# Side-chain replacements in a nanobody against HypC

The target is an archaeal HypC, a small protein that helps assemble hydrogenases. Its binding site combines strand residues such as phenylalanine and isoleucine with neighbouring loops and a helix glutamate.

Target sequence: MCLAIPGKVVSIDKEKGFATVNYSGEQRKASTQLVEVKPGDYVIVQAQFIIQKIPKKEALEAIKVWQENEKK

Starting nanobody: QVQLQESGGGLVQAGGSLRLSCAASGRTSSINAMGWFRQAPGKEREFVATVVLSNGKLVYADFVKGRFTLSRDNAKNMVYLQMNSLKPEDTAVYYCGAASRELSGSRERFIFYWGQGTQVTVSS

Folding the sequences together gives this model.
């Protein structure tokens, strides 16, 4: 489970209802049952479910802030 | 705004069966999906089975392999998990979860609500 950091949708398995979501090279599956997504979308995941799409600009800013806090 | 109450957990021998129940109350009109998750000691909570309430679509985790069946009572905002052919590996706290649409501002997002969990212990 990510700490509310946005991830990027890499691929979608429509038959099983899951997306692969990338977090700086680490990939995790998340359900697409609640939110329709496509590759390239930035998303928030909770409990293995995509719960929100985030505009790219906001997602990149949130990721940048997260990365800066990890270096502290 | 949404309360979830699980029941039906317990101790069972390998190969046995249990039926879990979950009742939703509160602002149930905003619930879009309900289902079951589990968490074993030292592990992350993992998806087991869910249903989308608007169309009845059921999705199961791969490890279920036909052993568990999710069902619902359309009138009561209840879901059930029939667990058959139980294995010691299924030992976990089982949580009912519900995803509800949040209607705040111009953005739509979903929030999960959780029950307090019911223990399932499968002995060999």
């Amino acid at each position: 489970m990510c700490l509310a950091i946005p991830g990027k949708v890499v691929s979608i398995d429509k038959e099983k209802g899951f997306a692969t979501v990338n977090y700086s090279g680490e990939q995790r599956k998340a359900s697409t049952q609640l939110v329709e997504v496509k590759p390239g979308d930035y998303v928030i995941v909770q409990a293995q479910f995509i719960i929100q799409k985030i505009p790219k600009k906001e997602a990149l800013e949130a990721i940048k802030v997260w990365q800066e806090n990890e270096k502290k | 705004q949404v309360q979830l109450q699980e029941s039906g957990g317990g101790l069972v021998q390998a190969g046995g069966s249990l039926r879990l129940s979950c009742a939703a109350s509160g602002r149930t009109s905003s619930i879009n999906a309900m289902g079951w998750f589990r968490q074993a000691p030292g592990k992350e909570r993992e998806f087991v089975a869910t249903v989308v309430l608007s169309n009845g679509k059921l999705v199961y985790a791969d490890f279920v392999k036909g052993r568990f069946t999710l069902s619902r009572d359309n009138a009561k905002n209840m879901v059930y998990l029939q667990m058959n052919s139980l294995k010691p590996e299924d030992t976990a706290v089982y949580y009912c979860g519900a995803a509800s649409r949040e209607l705040s501002g111009s953005r739509e997002r979903f929030i999960f609500y959780w029950g307090q969990g019911t223990q399932v212990t499968v002995s060999s």

Numbering runs sequentially along each chain, not by an antibody scheme. All structures and outcomes here are computed, with no binding measurements behind them. Each variant is built on and compared with the reference, the best design so far. Replacements are always in the nanobody.

1. What happens with F110->P + F112->L, both in CDR3? F110 rests on target L34, V35 and I51 and makes a backbone hydrogen bond with I51; F112 covers target L34, A47, F49 and I51. The result is a large predicted loss, with no reliable pose. Proline cannot donate a backbone hydrogen bond and leucine offers less surface, so either could be responsible.

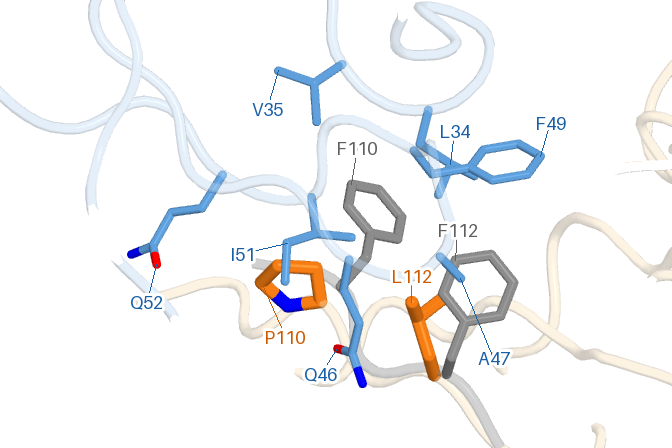
F110->P + F112->L laid onto the reference pose near target L34, V35, F49 and I51, with old side chains gray, new ones orange and target residues blue. Throughout, dashed lines are the polar contacts of just the one model drawn; the text goes by what most predictions agree on, which may be fewer bonds.

2. How does R109->M + F112->V fare? R109 lies against target Q52, and F112 against the hydrophobic patch around target F49. Predicted affinity is far lower, and the binder's placement is uncertain. Valine may be too short to span the patch, though methionine could share the blame.

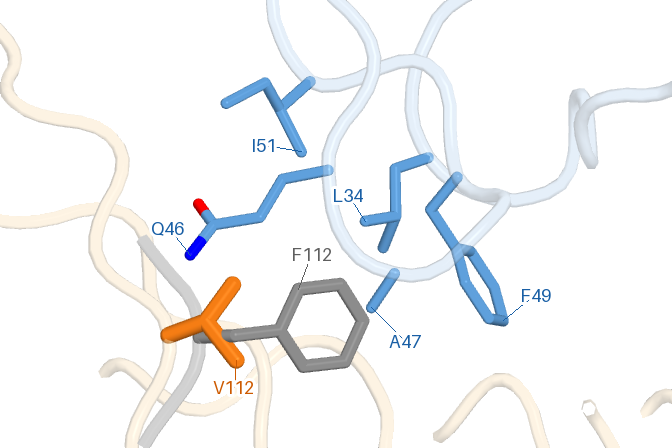
F112->V laid onto the reference pose beside target L34, A47, F49 and I51.

3. What about two arginines together, R107->L + R109->G? R107 touches target P55 and forms a salt bridge with target E58, while R109 meets target Q52. The modelled interface deteriorates, and no dependable pose emerges. Leucine cannot pair with a carboxylate and glycine has no side chain to pack, both plausible costs.

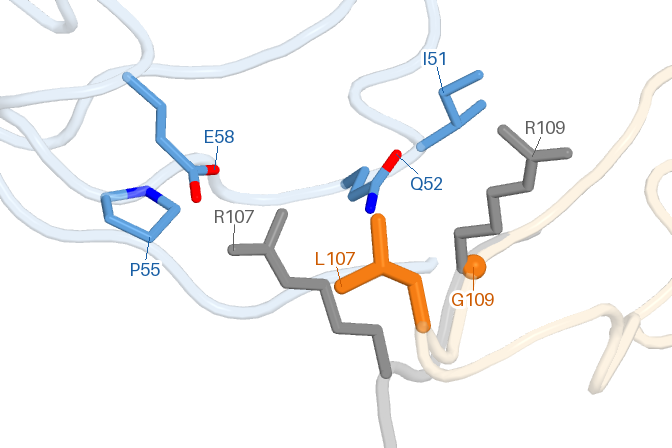
R107->L + R109->G near target Q52, P55 and E58.

4. Can isoleucine stand in for the ring that covers target L34, A47, F49 and I51? F112->I alone is predicted to diminish binding sharply, leaving the pose unresolved. Since isoleucine is also hydrophobic, the reach and flat shape of phenylalanine probably matter here.

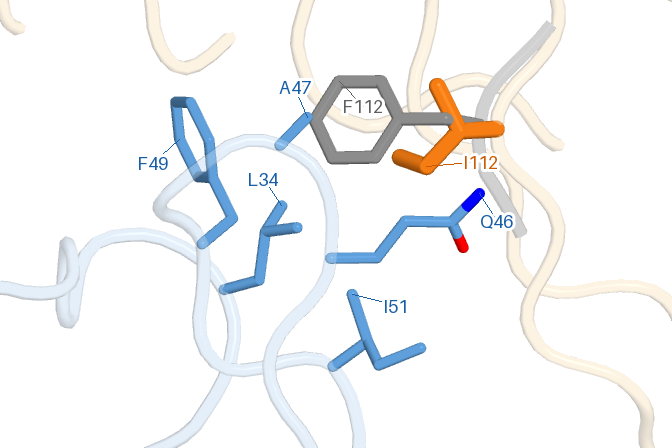
F112->I laid onto the reference pose beside target L34, A47, F49 and I51.

5. Where does A99->V + F112->L lead? A99, in CDR3, touches target L34, which F112 also contacts as part of its patch. The variant scores far below the reference, without a trustworthy model of the complex. Extra bulk at 99 evidently does not make up for the missing ring, and might add crowding.

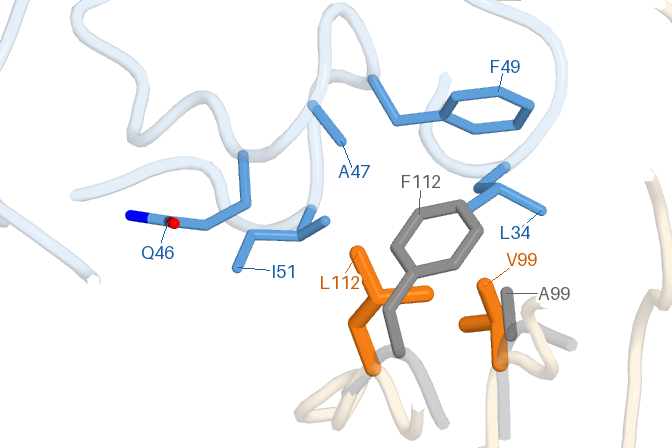
A99->V + F112->L near target L34, F49 and I51.

6. What does reversing a charge do? R107->D replaces the residue that lies on target P55 and pairs with target E58. Predicted affinity falls steeply, and no pose is convincing. An aspartate would lose the salt bridge and could repel the glutamate as well.

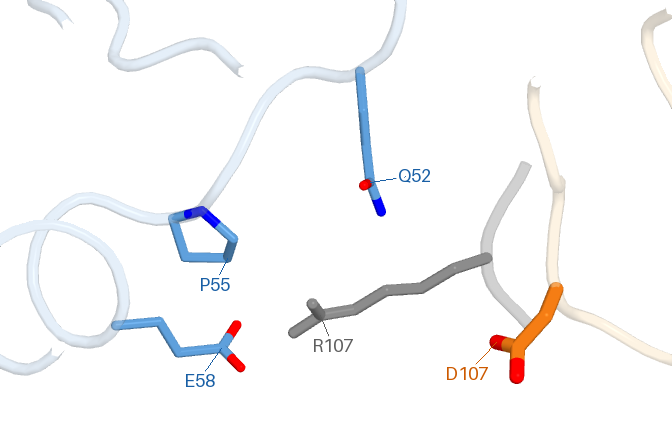
R107->D laid onto the reference pose near target Q52, P55 and E58.

7. How is A99->D received, where alanine's methyl group meets target L34? It brings a large predicted loss, with no settled binding mode. The space probably suits a small nonpolar group, and burying a carboxylate beside leucine would mean stripping away its water.

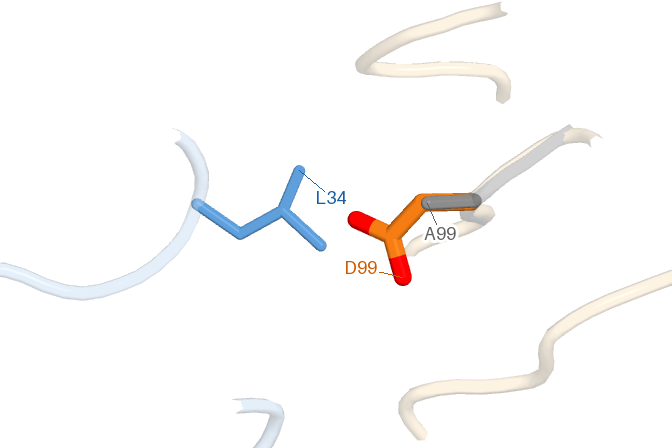
A99->D laid onto the reference pose beside target L34.

8. What follows from T50->I in CDR2? The threonine hydrogen-bonds to target Q33 and leans on target F49. This replacement is predicted to boost binding and joins the reference. I50 gives up the hydrogen bond but stays against F49, suggesting that nonpolar packing on that ring is worth more than the polar link.

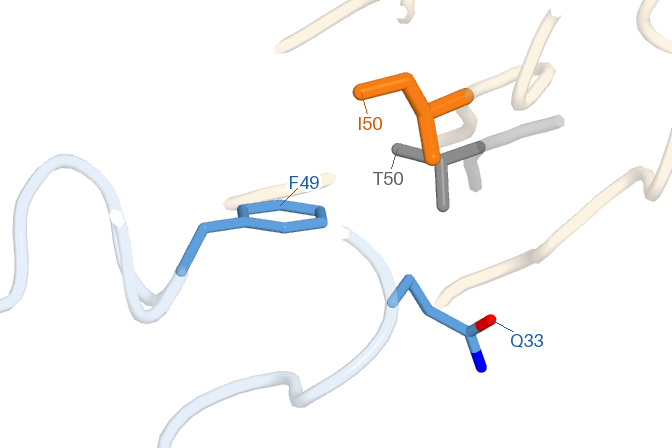
T50->I beside target Q33 and F49.

9. What comes of R107->K + F112->H? R107 contacts target P55 and E58; in the new reference, F112 touches target L34, Q46, A47, F49 and I51. The modelled interface deteriorates badly, and the binder cannot be placed with confidence. A positive charge and a ring remain, but histidine is smaller and more polar, and lysine may not reproduce arginine's geometry.

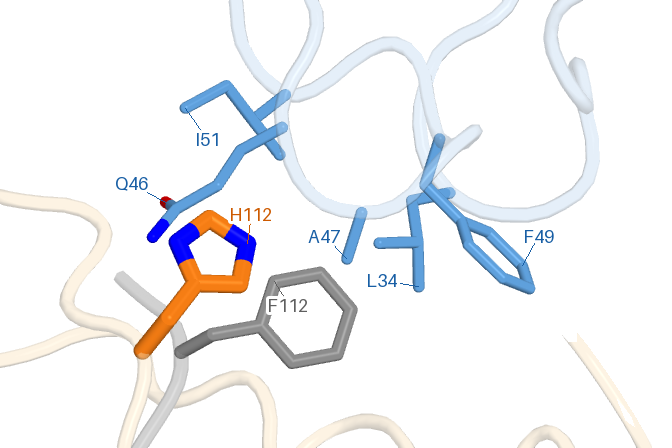
F112->H laid onto the reference pose near target L34, Q46, A47, F49 and I51.

10. Does S100->T + L103->I matter, when neither CDR3 residue steadily touches the target? There is a predicted gain, and both replacements are carried forward. The new residues make no steady contact either, and binder F112 loses its touch on target A47, so contacts do not explain the result. An effect on loop shape is only a guess.

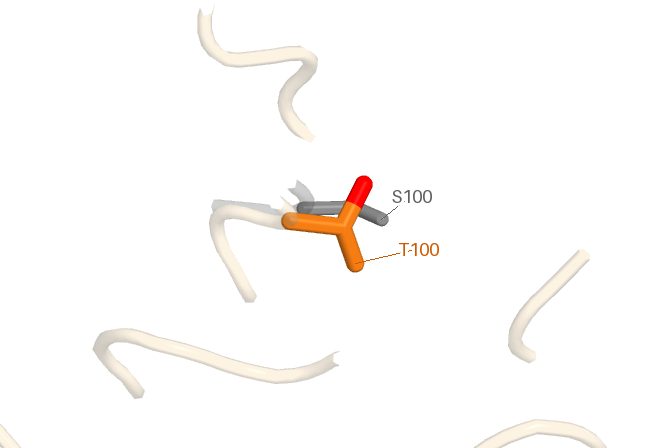
S100->T, with no target residue close enough to be drawn.

11. What is the effect of R109->H + F112->L? R109 sits against target Q52, and F112 now spans target L34, Q46, F49 and I51. Predicted affinity is much lower. H109 still meets Q52, whereas L112 keeps Q46 and I51 but loses L34 and F49. That shrunken coverage is the likelier cause, in line with the other replacements at 112.

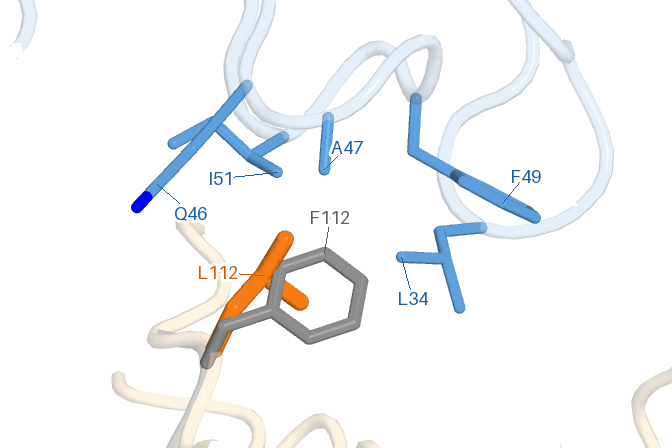
F112->L near target L34, Q46, F49 and I51.

12. How does the interface respond to V59->K + F110->Q? V59, in CDR2, contacts target Q33, while F110 lies on target L34, V35 and I51. A heavy predicted loss follows, with no credible pose. Glutamine could still make the backbone bond to I51 but is a poor match for these nonpolar side chains; lysine's share is unknown.

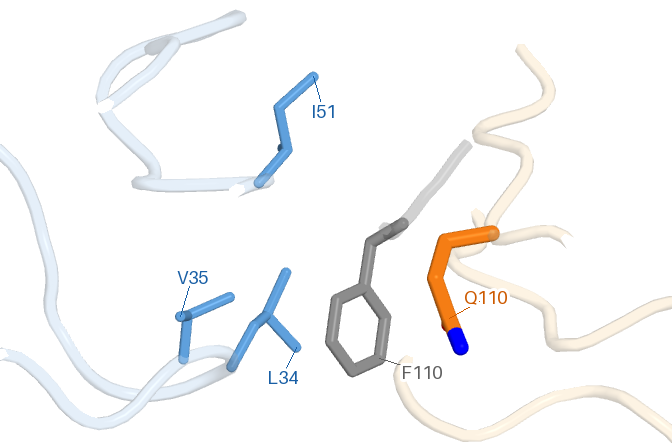
F110->Q laid onto the reference pose beside target L34, V35 and I51.

13. What should we expect from A99->M + R107->K? The alanine touches target L34, and the arginine reaches target P55 and E58. This variant ranks far below the reference in the prediction, and its pose is uncertain. Methionine may overfill a small space, or lysine may pair less well with E58; the two cannot be separated.

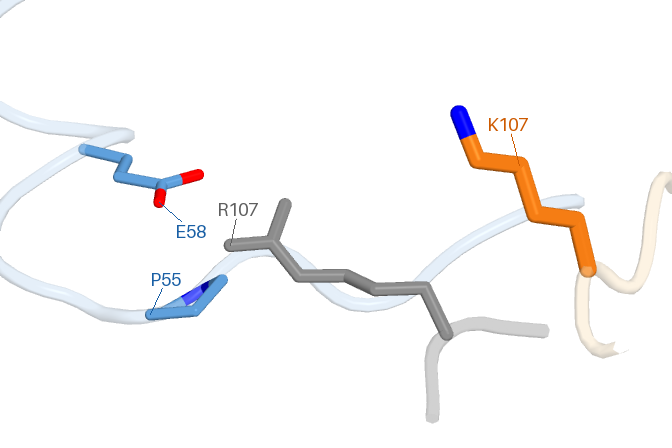
R107->K laid onto the reference pose near target P55 and E58.

14. And two aromatic rings, A33->W + R109->Y? Binder A33, in CDR1, only grazes target L34, and R109 rests on target Q52. The pair is predicted to diminish binding greatly, and no firm pose is found. Tryptophan may be too bulky for the gap, although tyrosine could be at fault instead.

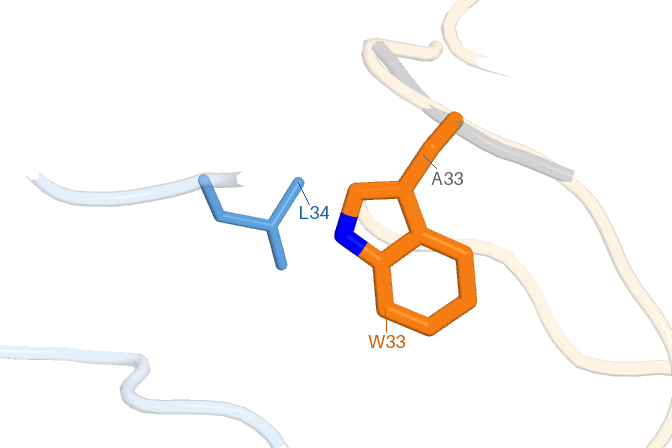
A33->W laid onto the reference pose beside target L34.

15. How does V59->T + F110->K compare? V59 meets target Q33, and F110 covers target L34, V35 and I51. Predicted affinity drops far, again without a reliable placement. Threonine roughly preserves valine's shape, so suspicion falls mainly on lysine, which brings a charge to a hydrophobic surface.

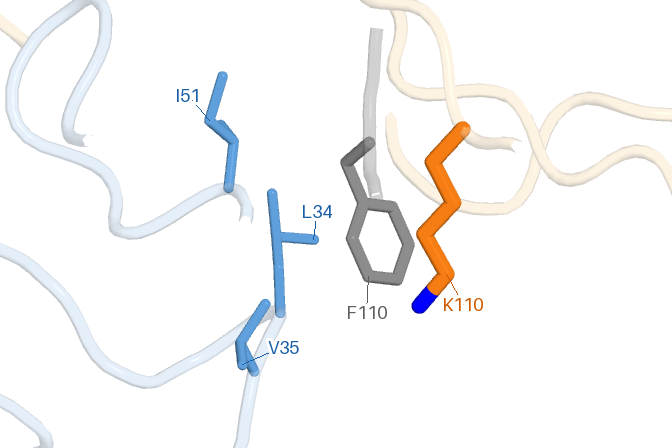
F110->K laid onto the reference pose beside target L34, V35 and I51.

16. What does E108->S + F110->Y do? E108, in CDR3, just brushes target I51 and Q52, while F110 holds target L34, V35 and I51. The predicted loss is large, and the binder adopts a different pose. Y110 now packs against target I44 and I54, hydrogen-bonds to target E58 and makes a backbone bond with target A4; S108 scarcely reaches E58. These contacts apparently cannot compensate for the original ones.

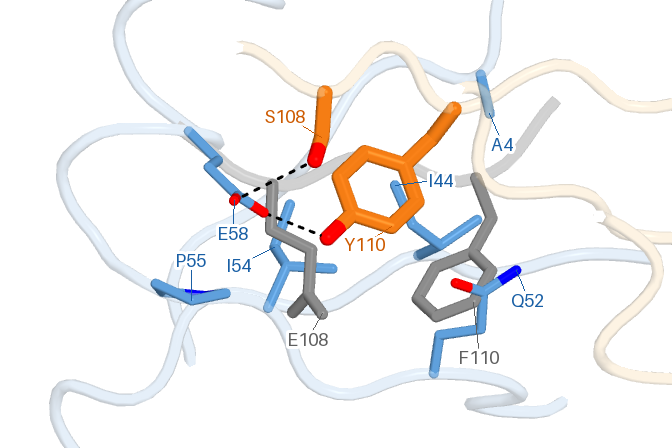
E108->S + F110->Y, with the old binder laid onto the new pose, near target A4, I44, I54 and E58.

17. What if tyrosine has another partner, as in R107->T + F110->Y? R107 contacts target P55 and E58, and F110 target L34, V35 and I51. The modelled interface deteriorates. Y110 retains phenylalanine's contacts and adds a hydrogen bond to the L34 backbone, but T107 only skims target Q52, and binder A99 loses L34. The missing salt bridge is a likely cost, though tyrosine is not cleared.

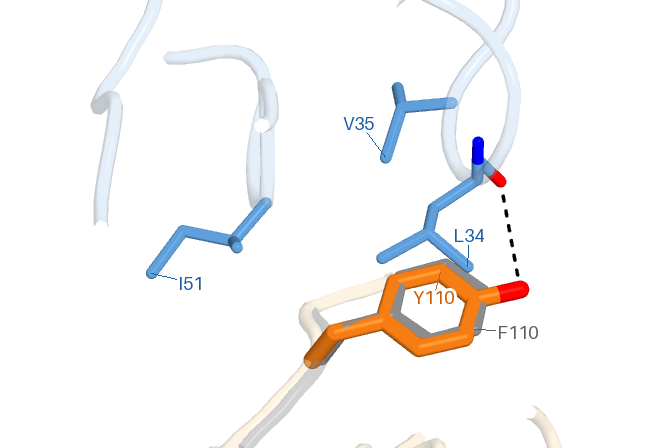
F110->Y beside target L34, V35 and I51.

18. What about E108->L alone, given glutamate's faint contact with target I51 and Q52? Predicted affinity is far lower. The pose changes, and L108 lies against target E58. Both variants that replace E108 shift the pose, so it may help organize CDR3, a role its target contacts do not reveal.

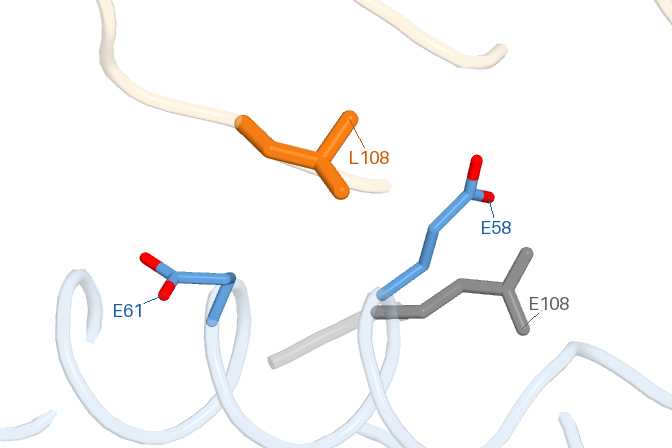
E108->L, with the old binder laid onto the new pose, near target E58 and E61.

19. How does A33->L + V52->L turn out? Binder A33 hardly reaches target L34, and binder V52, in CDR2, now hardly reaches target Q33. The modelled interface improves, and both replacements enter the reference. L33 packs against target L34 and F49, and L52 against target Q33, while binder A99 loses its L34 contact. The longer side chains probably fill gaps, but neither can be credited alone.

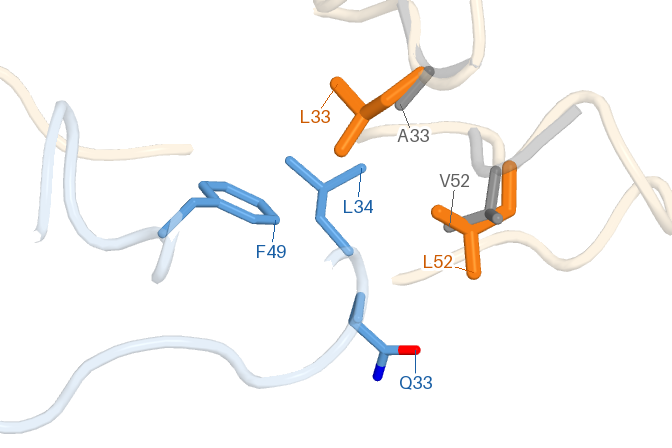
A33->L + V52->L beside target Q33, L34 and F49.

The best design overall carries A33->L + T50->I + V52->L + S100->T + L103->I. It is predicted to bind far better than the start, with a confidently modelled interface.

Final nanobody: QVQLQESGGGLVQAGGSLRLSCAASGRTSSINLMGWFRQAPGKEREFVAIVLLSNGKLVYADFVKGRFTLSRDNAKNMVYLQMNSLKPEDTAVYYCGAATREISGSRERFIFYWGQGTQVTVSS

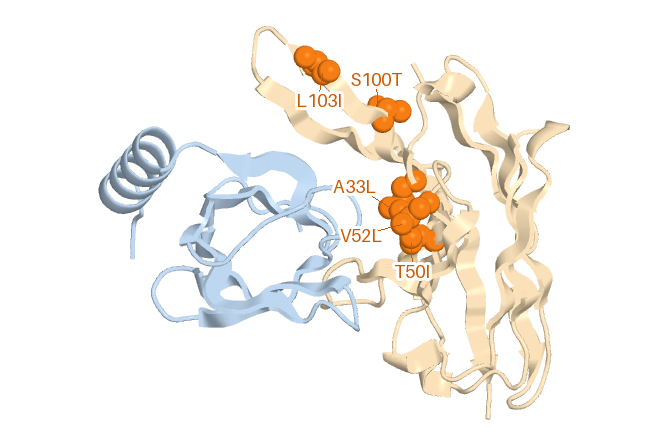
The whole final complex, with the target pale blue, the binder pale orange and side chains that differ from the start as orange spheres.

What does this target want from a binder? The predictions favor broad nonpolar coverage of target L34, V35, F49 and I51. Binder F110 and F112 supply its core, with the backbone of F110 bonded to target I51. Medium aliphatic side chains suit the surroundings: binder I50 on target F49, binder L33 on target L34 and F49, and binder L52 and V59 on target Q33. The framework, never varied here, adds F37, F47 and W114 around target A47 to F49, and E44 paired with target R28.

At the polar edge, the predictions favor keeping binder R107 opposite target E58, along with E108 and R109, though R109 was never replaced alone. They argue against smaller or polar side chains at binder position 112 and an acid at 99 or 107. On the weaker evidence of paired replacements, they also discourage proline or polar residues at 110 and extra bulk at 99.